# Designing a minibinder against an acyl carrier protein

The target is an acyl carrier protein from Actinomycetes, possibly a single domain of a larger protein.

Target sequence: MTTTTVLDELRSMLVQVLDQYGLDDVEITRETSFHDDLGLESIDLVTLGSLLVEHYGEHVNLAAFLAELDIDRVIALTVGDLVDFVIARVA

The binder is an 89-residue helical miniprotein.

Starting sequence: SNAEELGKDLRIVVLMHIYRVHANPEHAEEFLRFLDELGELPEQAEFARRLREVLEDDSLSAEERFEAQVEVMFENRAERRAREAEAAQ

Structure prediction before any mutation:
Amino acid sequence: MTTTTVLDELRSMLVQVLDQYGLDDVEITRETSFHDDLGLESIDLVTLGSLLVEHYGEHVNLAAFLAELDIDRVIALTVGDLVDFVIARVA
Amino acid sequence: SNAEELGKDLRIVVLMHIYRVHANPEHAEEFLRFLDELGELPEQAEFARRLREVLEDDSLSAEERFEAQVEVMFENRAERRAREAEAAQ
């Protein structure tokens, strides 16, 4: 599983989440921040978690991953952080 | 606005508390303290009240509590969207 493949898959999932806001054409890179750049609400992370389980399986548990982080880290979370998390779980 | 940005930050904190309590019930005391502070904010008072009600409901299993708290988050978003739509009229 390559970084580029996971990024493309996450981009597709994020497009689904962002569609409800009319923002599904936003540029998404590893440096893109969920909170500051995409303006996602916290509950959108729950939706994203469901998409991750659907695509990668139940061992890709976003809730468990986020529960281990400090609040400041979650607020600063980037797409690249999520890519790395997925790779670590599917490898 | 600053109030909307503060609200977004606080909802992130709420979600983190929900996840942490689900992972380990001993985090509930910390969540209760946060909910007391959140409830002092007029715009967040009903949100905080509903979350506290779920957290204190001894009849719920851990899974039922998690699901109920997430549902409060969804209801809160629906209510905020309804208020925004009404204000735009």

The target's site combines nonpolar residues, including Ile43, Val46, Ala63, Leu66, Ile71 and Ile75, with polar His35 and Ser42 and acidic Glu41 and Asp44. The binder meets it with helices 1 and 4.

All structures and binding outcomes here are computed predictions, not experimental measurements. Each step makes one mutation in the parent, the best binder so far.

## Valine 13 to phenylalanine

The predicted consequence of valine 13 to phenylalanine is preserved binding. Either side chain rests against the target's Ile71 from helix 1, and the larger ring finds no new partner. The parent keeps valine.

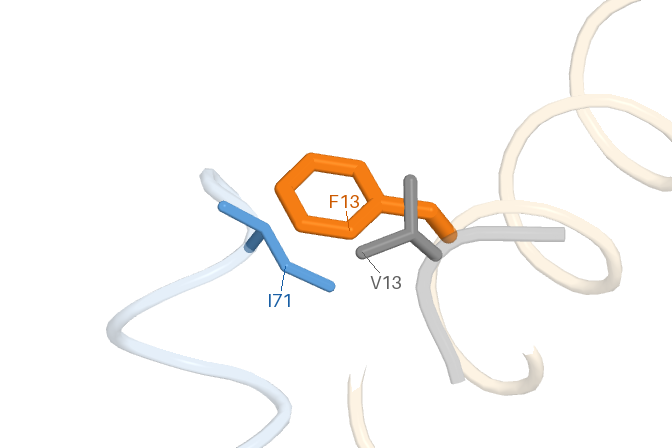
Valine 13 (gray) to phenylalanine (orange), beside target Ile71 (blue). These views use one predicted model apiece and draw its polar contacts as dashes; the discussion ignores those that don't recur across predictions.

## Arginine 11 to threonine

The threonine variant is expected to keep the parent's affinity. The hydrogen bond between this helix 1 position and target Ser42 involves backbone and survives the swap, while binder Arg81 gains one to target Tyr21. Arginine stays.

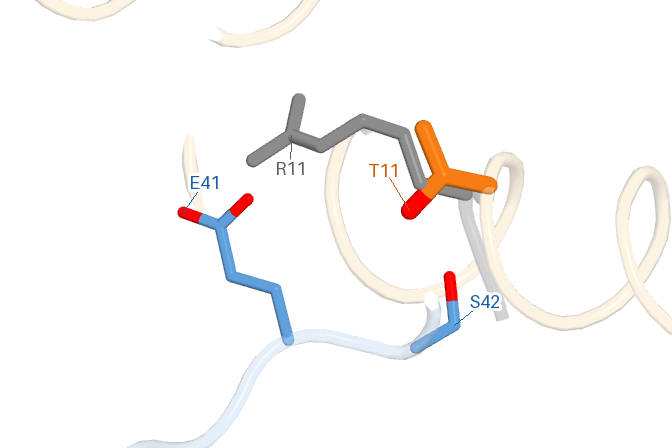
Arginine 11 to threonine, with target Glu41 and Ser42.

## Arginine 77 to methionine

I'd call this mutation a predicted loser for binding. On helix 4, Arg77 lies against target Ile43 and forms a salt bridge with target Asp44. Methionine cannot supply that charge, which may be why the model no longer places the binder reliably.

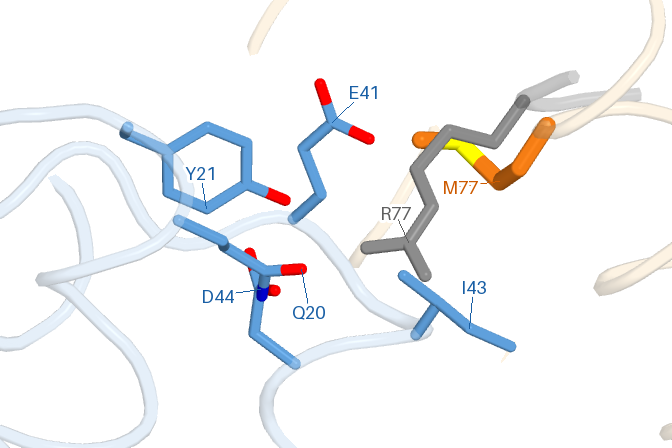
Arginine 77 to methionine, near target Glu41, Ile43 and Asp44.

## Methionine 16 to phenylalanine

As I read the prediction, this mutation is a non-event for binding. On helix 1, the ring keeps the target's Ile71 and Val74 and exchanges its Leu66 for Asp70, apparently an even trade. The parent is unchanged.

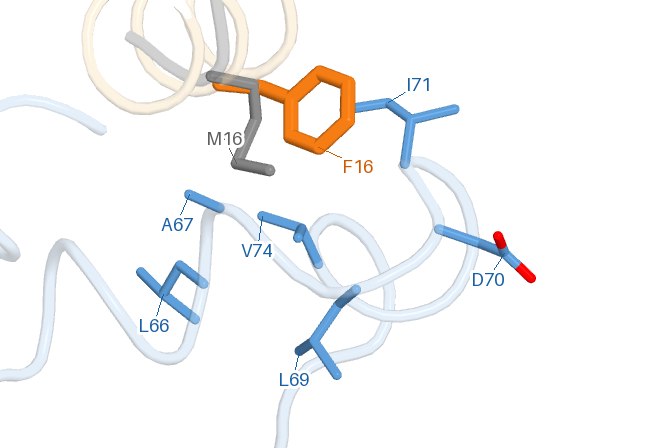
Methionine 16 to phenylalanine, among target Leu66, Asp70, Ile71 and Val74.

## Arginine 80 to histidine

When this mutation is modeled, the complex is destabilized. Arg80, on helix 4, forms a salt bridge with target Glu41. Histidine is shorter and mostly neutral, so it probably cannot take over, and the variant's placement is uncertain.

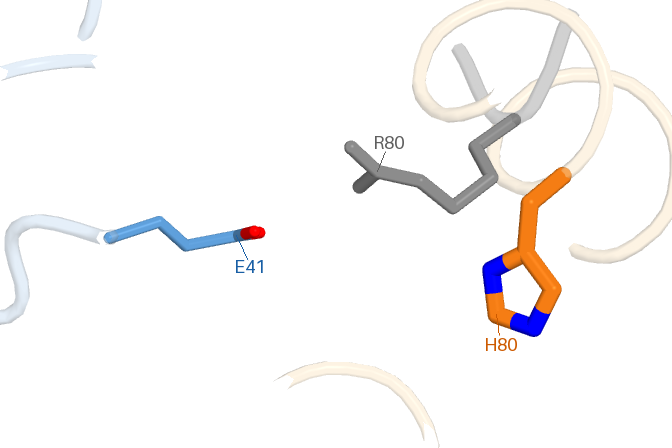
Arginine 80 to histidine, with target Glu41.

## Arginine 77 to leucine

The model says leucine here weakens the interface. No dependable bound structure emerges. Like methionine, leucine might cover target Ile43 but cannot pair with target Asp44, suggesting that nonpolar contact alone is insufficient.

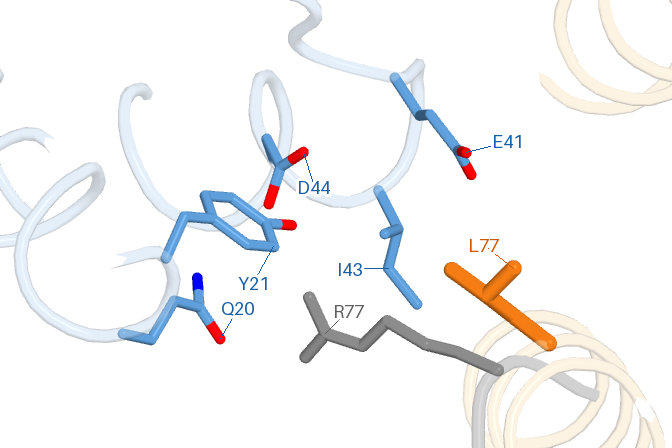
Arginine 77 to leucine, near target Ile43 and Asp44.

## Phenylalanine 74 to tryptophan

The computed result of this mutation is essentially unchanged binding. Both rings lean on target Ile43 from helix 4. Binder Arg77 gains a hydrogen bond to target Tyr21 without evident benefit, and phenylalanine stays.

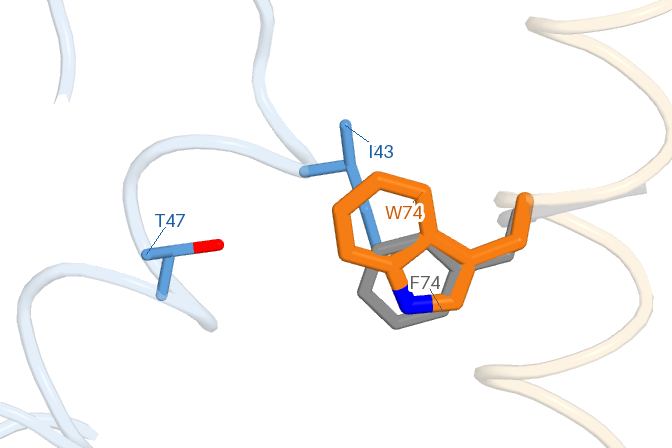
Phenylalanine 74 to tryptophan, with target Ile43 and Thr47.

## Arginine 80 to lysine

The lysine variant is predicted to lose affinity. It keeps the positive charge, yet cannot be positioned with confidence. The salt bridge to target Glu41 may need arginine's longer reach or its broad, hydrogen-bonding guanidinium group.

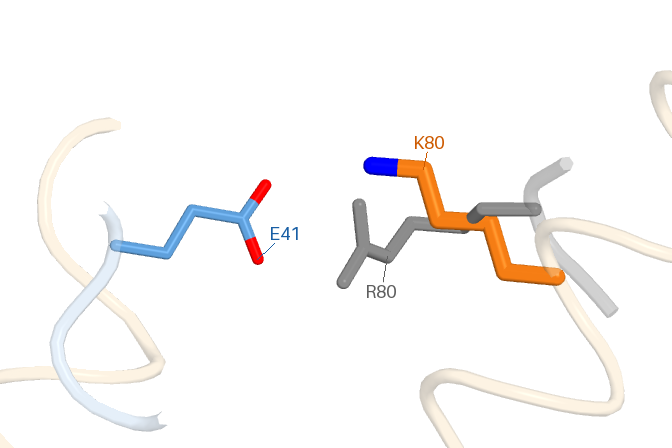
Arginine 80 to lysine, beside target Glu41.

## Isoleucine 12 to tyrosine

I'd call this mutation a big winner for predicted binding. On helix 1, Ile12 touches the target's His35, Ser42 and Ile75. Tyrosine keeps these, adds target Glu41 and Val74, and hydrogen-bonds to the backbone of target Leu40. A ring with a polar tip seems well suited to this loop.

Binder Lys8 also gains contact with target Glu41 and a hydrogen bond to the backbone of target Gly39. This variant becomes the parent.

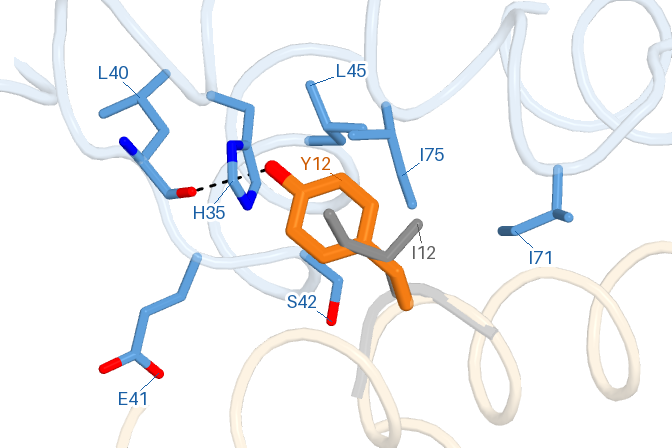
Isoleucine 12 to tyrosine, among target His35, Leu40, Glu41, Ser42 and Ile75.

## Leucine 15 to tyrosine

The way I see it, this mutation is a large loss for modeled binding. Leu15, on helix 1, sits against target Ser42 and Val46. Tyrosine may be too bulky there, although the variant's structure is too uncertain to confirm it.

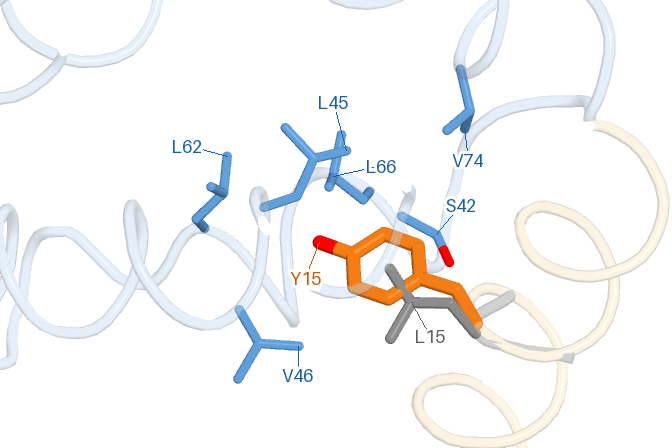
Leucine 15 to tyrosine, near target Ser42, Leu45 and Val46.

## Methionine 16 to phenylalanine, alongside Tyr12

Modeled in the current parent, this mutation stabilizes the complex. The ring again keeps target Ile71 and Val74 and trades Leu66 for Asp70, but now also reaches target Leu69. Binder Tyr12 shifts its packing from target Val74 to Leu40, and binder Phe74 picks up target Val46. Binder Lys8 leaves target Glu41 and bonds to the backbone of target His35.

The same mutation is neutral beside binder Ile12, so its value appears to depend on Tyr12, one helical turn away. Phe16 is carried forward.

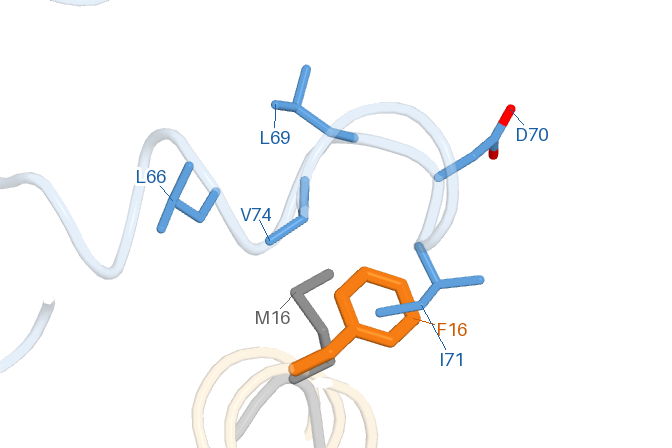
Methionine 16 to phenylalanine, with target Leu69, Asp70, Ile71 and Val74.

## Aspartate 9 to leucine

The model says this mutation leaves the interface about as strong. On helix 1, a hydrogen bond to target His35 gives way to packing against target His35 and Ile75. Binder Arg11 gains a salt bridge to target Glu41, while binder Lys8 loses its bond to His35. These changes seem to cancel, and aspartate stays.

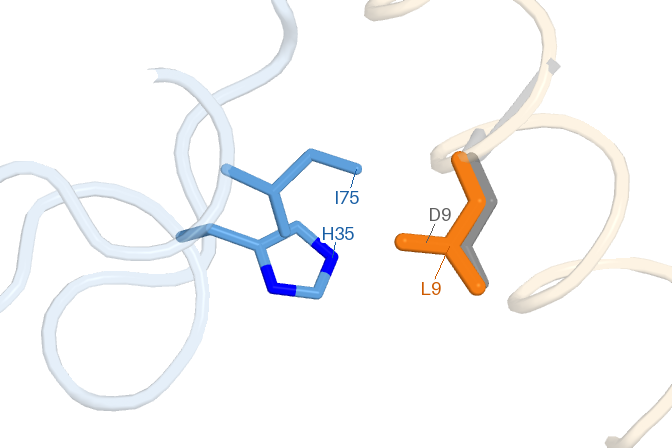
Aspartate 9 to leucine, with target His35 and Ile75.

## Methionine 73 to valine

The predicted consequence of this mutation is greatly weakened binding. Met73 reaches from helix 4 to target Ile43, whereas the variant has no trustworthy bound arrangement. Short, branched valine may fail to span the gap, and is also less favorable in helices.

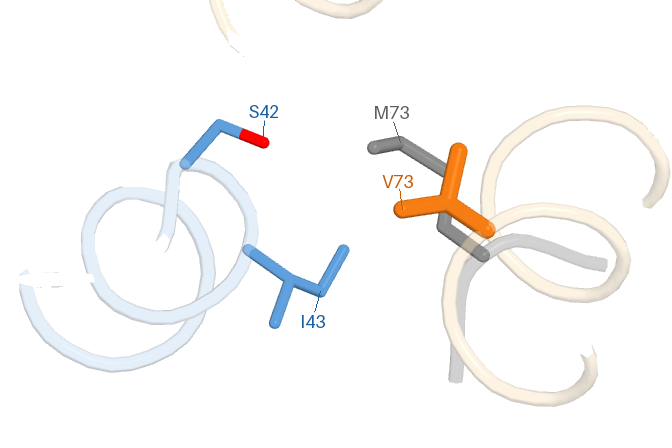
Methionine 73 to valine, near target Ser42 and Ile43.

## Phenylalanine 74 to glutamate

The glutamate variant is expected to lose affinity. Phe74 covers target Ile43 and Val46, but glutamate keeps only Ile43. Binder Val70 picks up target Val46, yet placing a charge against this nonpolar patch probably costs more than that returns.

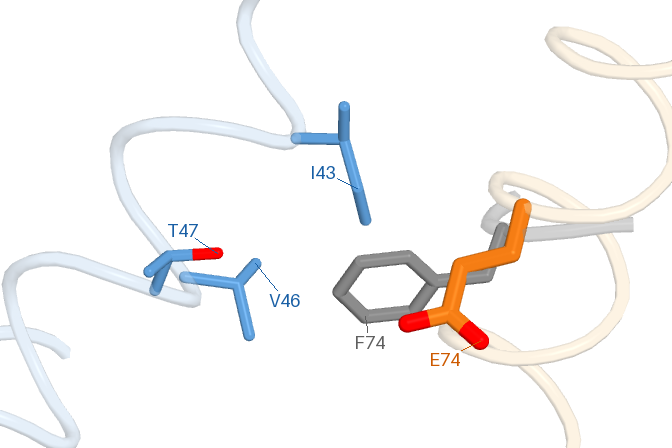
Phenylalanine 74 to glutamate, with target Ile43, Val46 and Thr47.

## Arginine 20 to leucine

I'd count this mutation a setback for predicted binding. Arg20, on helix 1, rests on target Ala67, which leucine only grazes. Shorter reach, or the loss of positive charge near an acidic target, could be responsible.

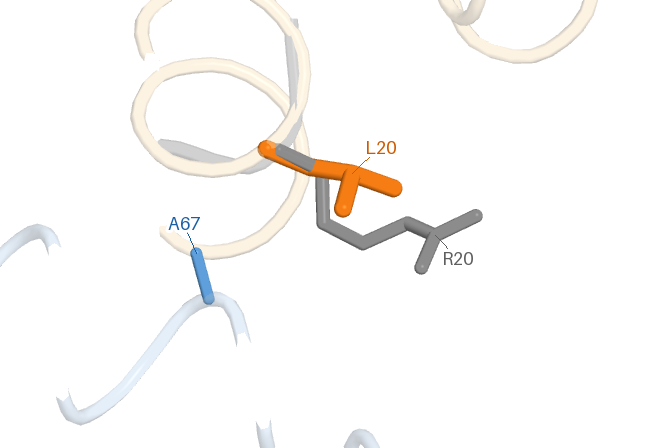
Arginine 20 to leucine, beside target Ala67.

## Phenylalanine 16 to arginine

To my eye, this mutation is a loss for computed binding. Arginine hydrogen-bonds to the backbone of target Leu69 and keeps target Asp70 and Ile71, but gives up target Val74. Binder Phe74 also loses target Val46. The new polar bond apparently cannot replace the ring's nonpolar packing.

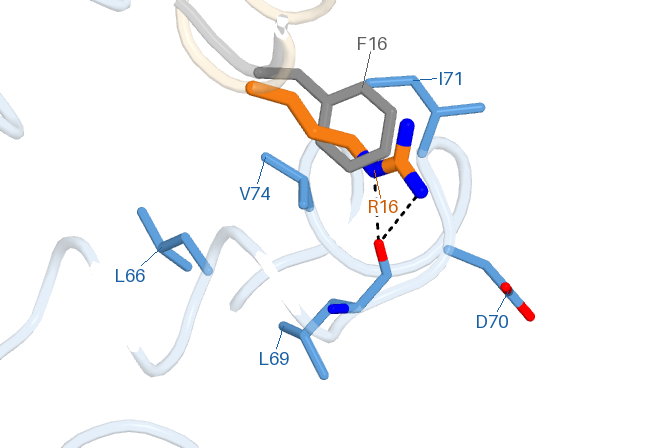
Phenylalanine 16 to arginine, among target Leu69, Asp70, Ile71 and Val74.

## Tyrosine 19 to valine

When this mutation is modeled, the complex is stabilized. On helix 1, valine retains target Ala63 and Leu66 and adds target Ala67, while binder Phe66 now reaches Ala63. The smaller residue may let the surfaces settle closer.

Binder Lys8 and Arg11 also engage target Glu41, although Lys8 releases target Gly39 and binder Phe16 loses target Leu69 and Val74. This variant becomes the parent.

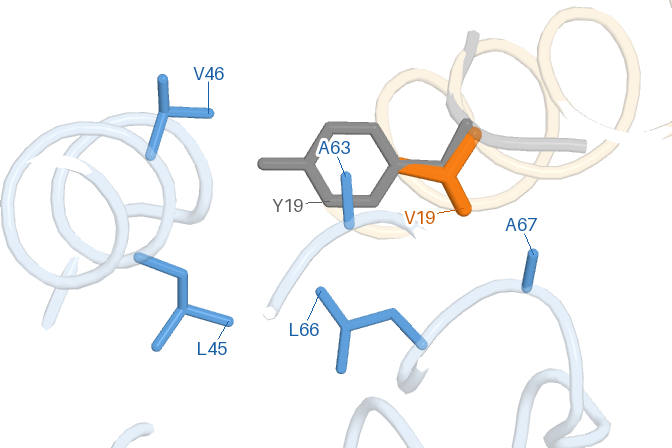
Tyrosine 19 to valine, near target Ala63, Leu66 and Ala67.

## Tyrosine 12 to histidine

The model says this mutation sharply weakens the interface. Histidine still touches the target's His35, Glu41 and Ser42, but loses its Leu40, Leu45 and Ile75, along with the backbone hydrogen bond. Binder Lys8 also lets go of target His35. The smaller ring probably cannot both fill the space and reach the loop backbone.

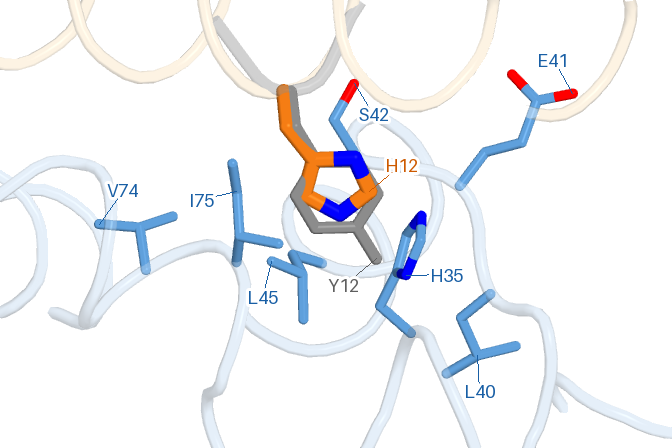
Tyrosine 12 to histidine, among target His35, Leu40, Leu45 and Ile75.

## The final design and what the target wants

The best design combines isoleucine 12 to tyrosine, methionine 16 to phenylalanine and tyrosine 19 to valine. Its interface is confidently modeled, and its predicted binding is far better than the starting design's.

Final sequence: SNAEELGKDLRYVVLFHIVRVHANPEHAEEFLRFLDELGELPEQAEFARRLREVLEDDSLSAEERFEAQVEVMFENRAERRAREAEAAQ

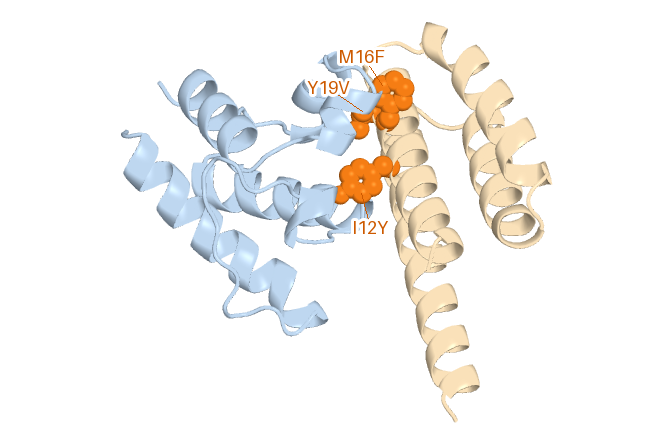
The final complex, with the target pale blue, the binder pale orange and side chains that differ from the start as orange spheres.

On binder helix 1, the predictions favor tyrosine at 12, packing between target His35, Leu45 and Ile75 and bonding to the backbone of target Leu40. With it in place, they prefer phenylalanine at 16 against target Ile71. They also favor leucine at 15, compact valine at 19, and arginine over leucine at 20, though the final contacts do not explain that last preference.

On helix 4, they favor methionine at 73 and an aromatic ring at 74 over target Ile43, with arginines at 77 and 80 pairing with target Asp44 and Glu41, respectively.

Binder positions 9, 11 and 13 each tolerate the one alternative tried. The predictions argue against histidine at 12, tyrosine at 15, valine at 73, arginine at 16, glutamate at 74, nonpolar residues at 77, and histidine or even lysine at 80.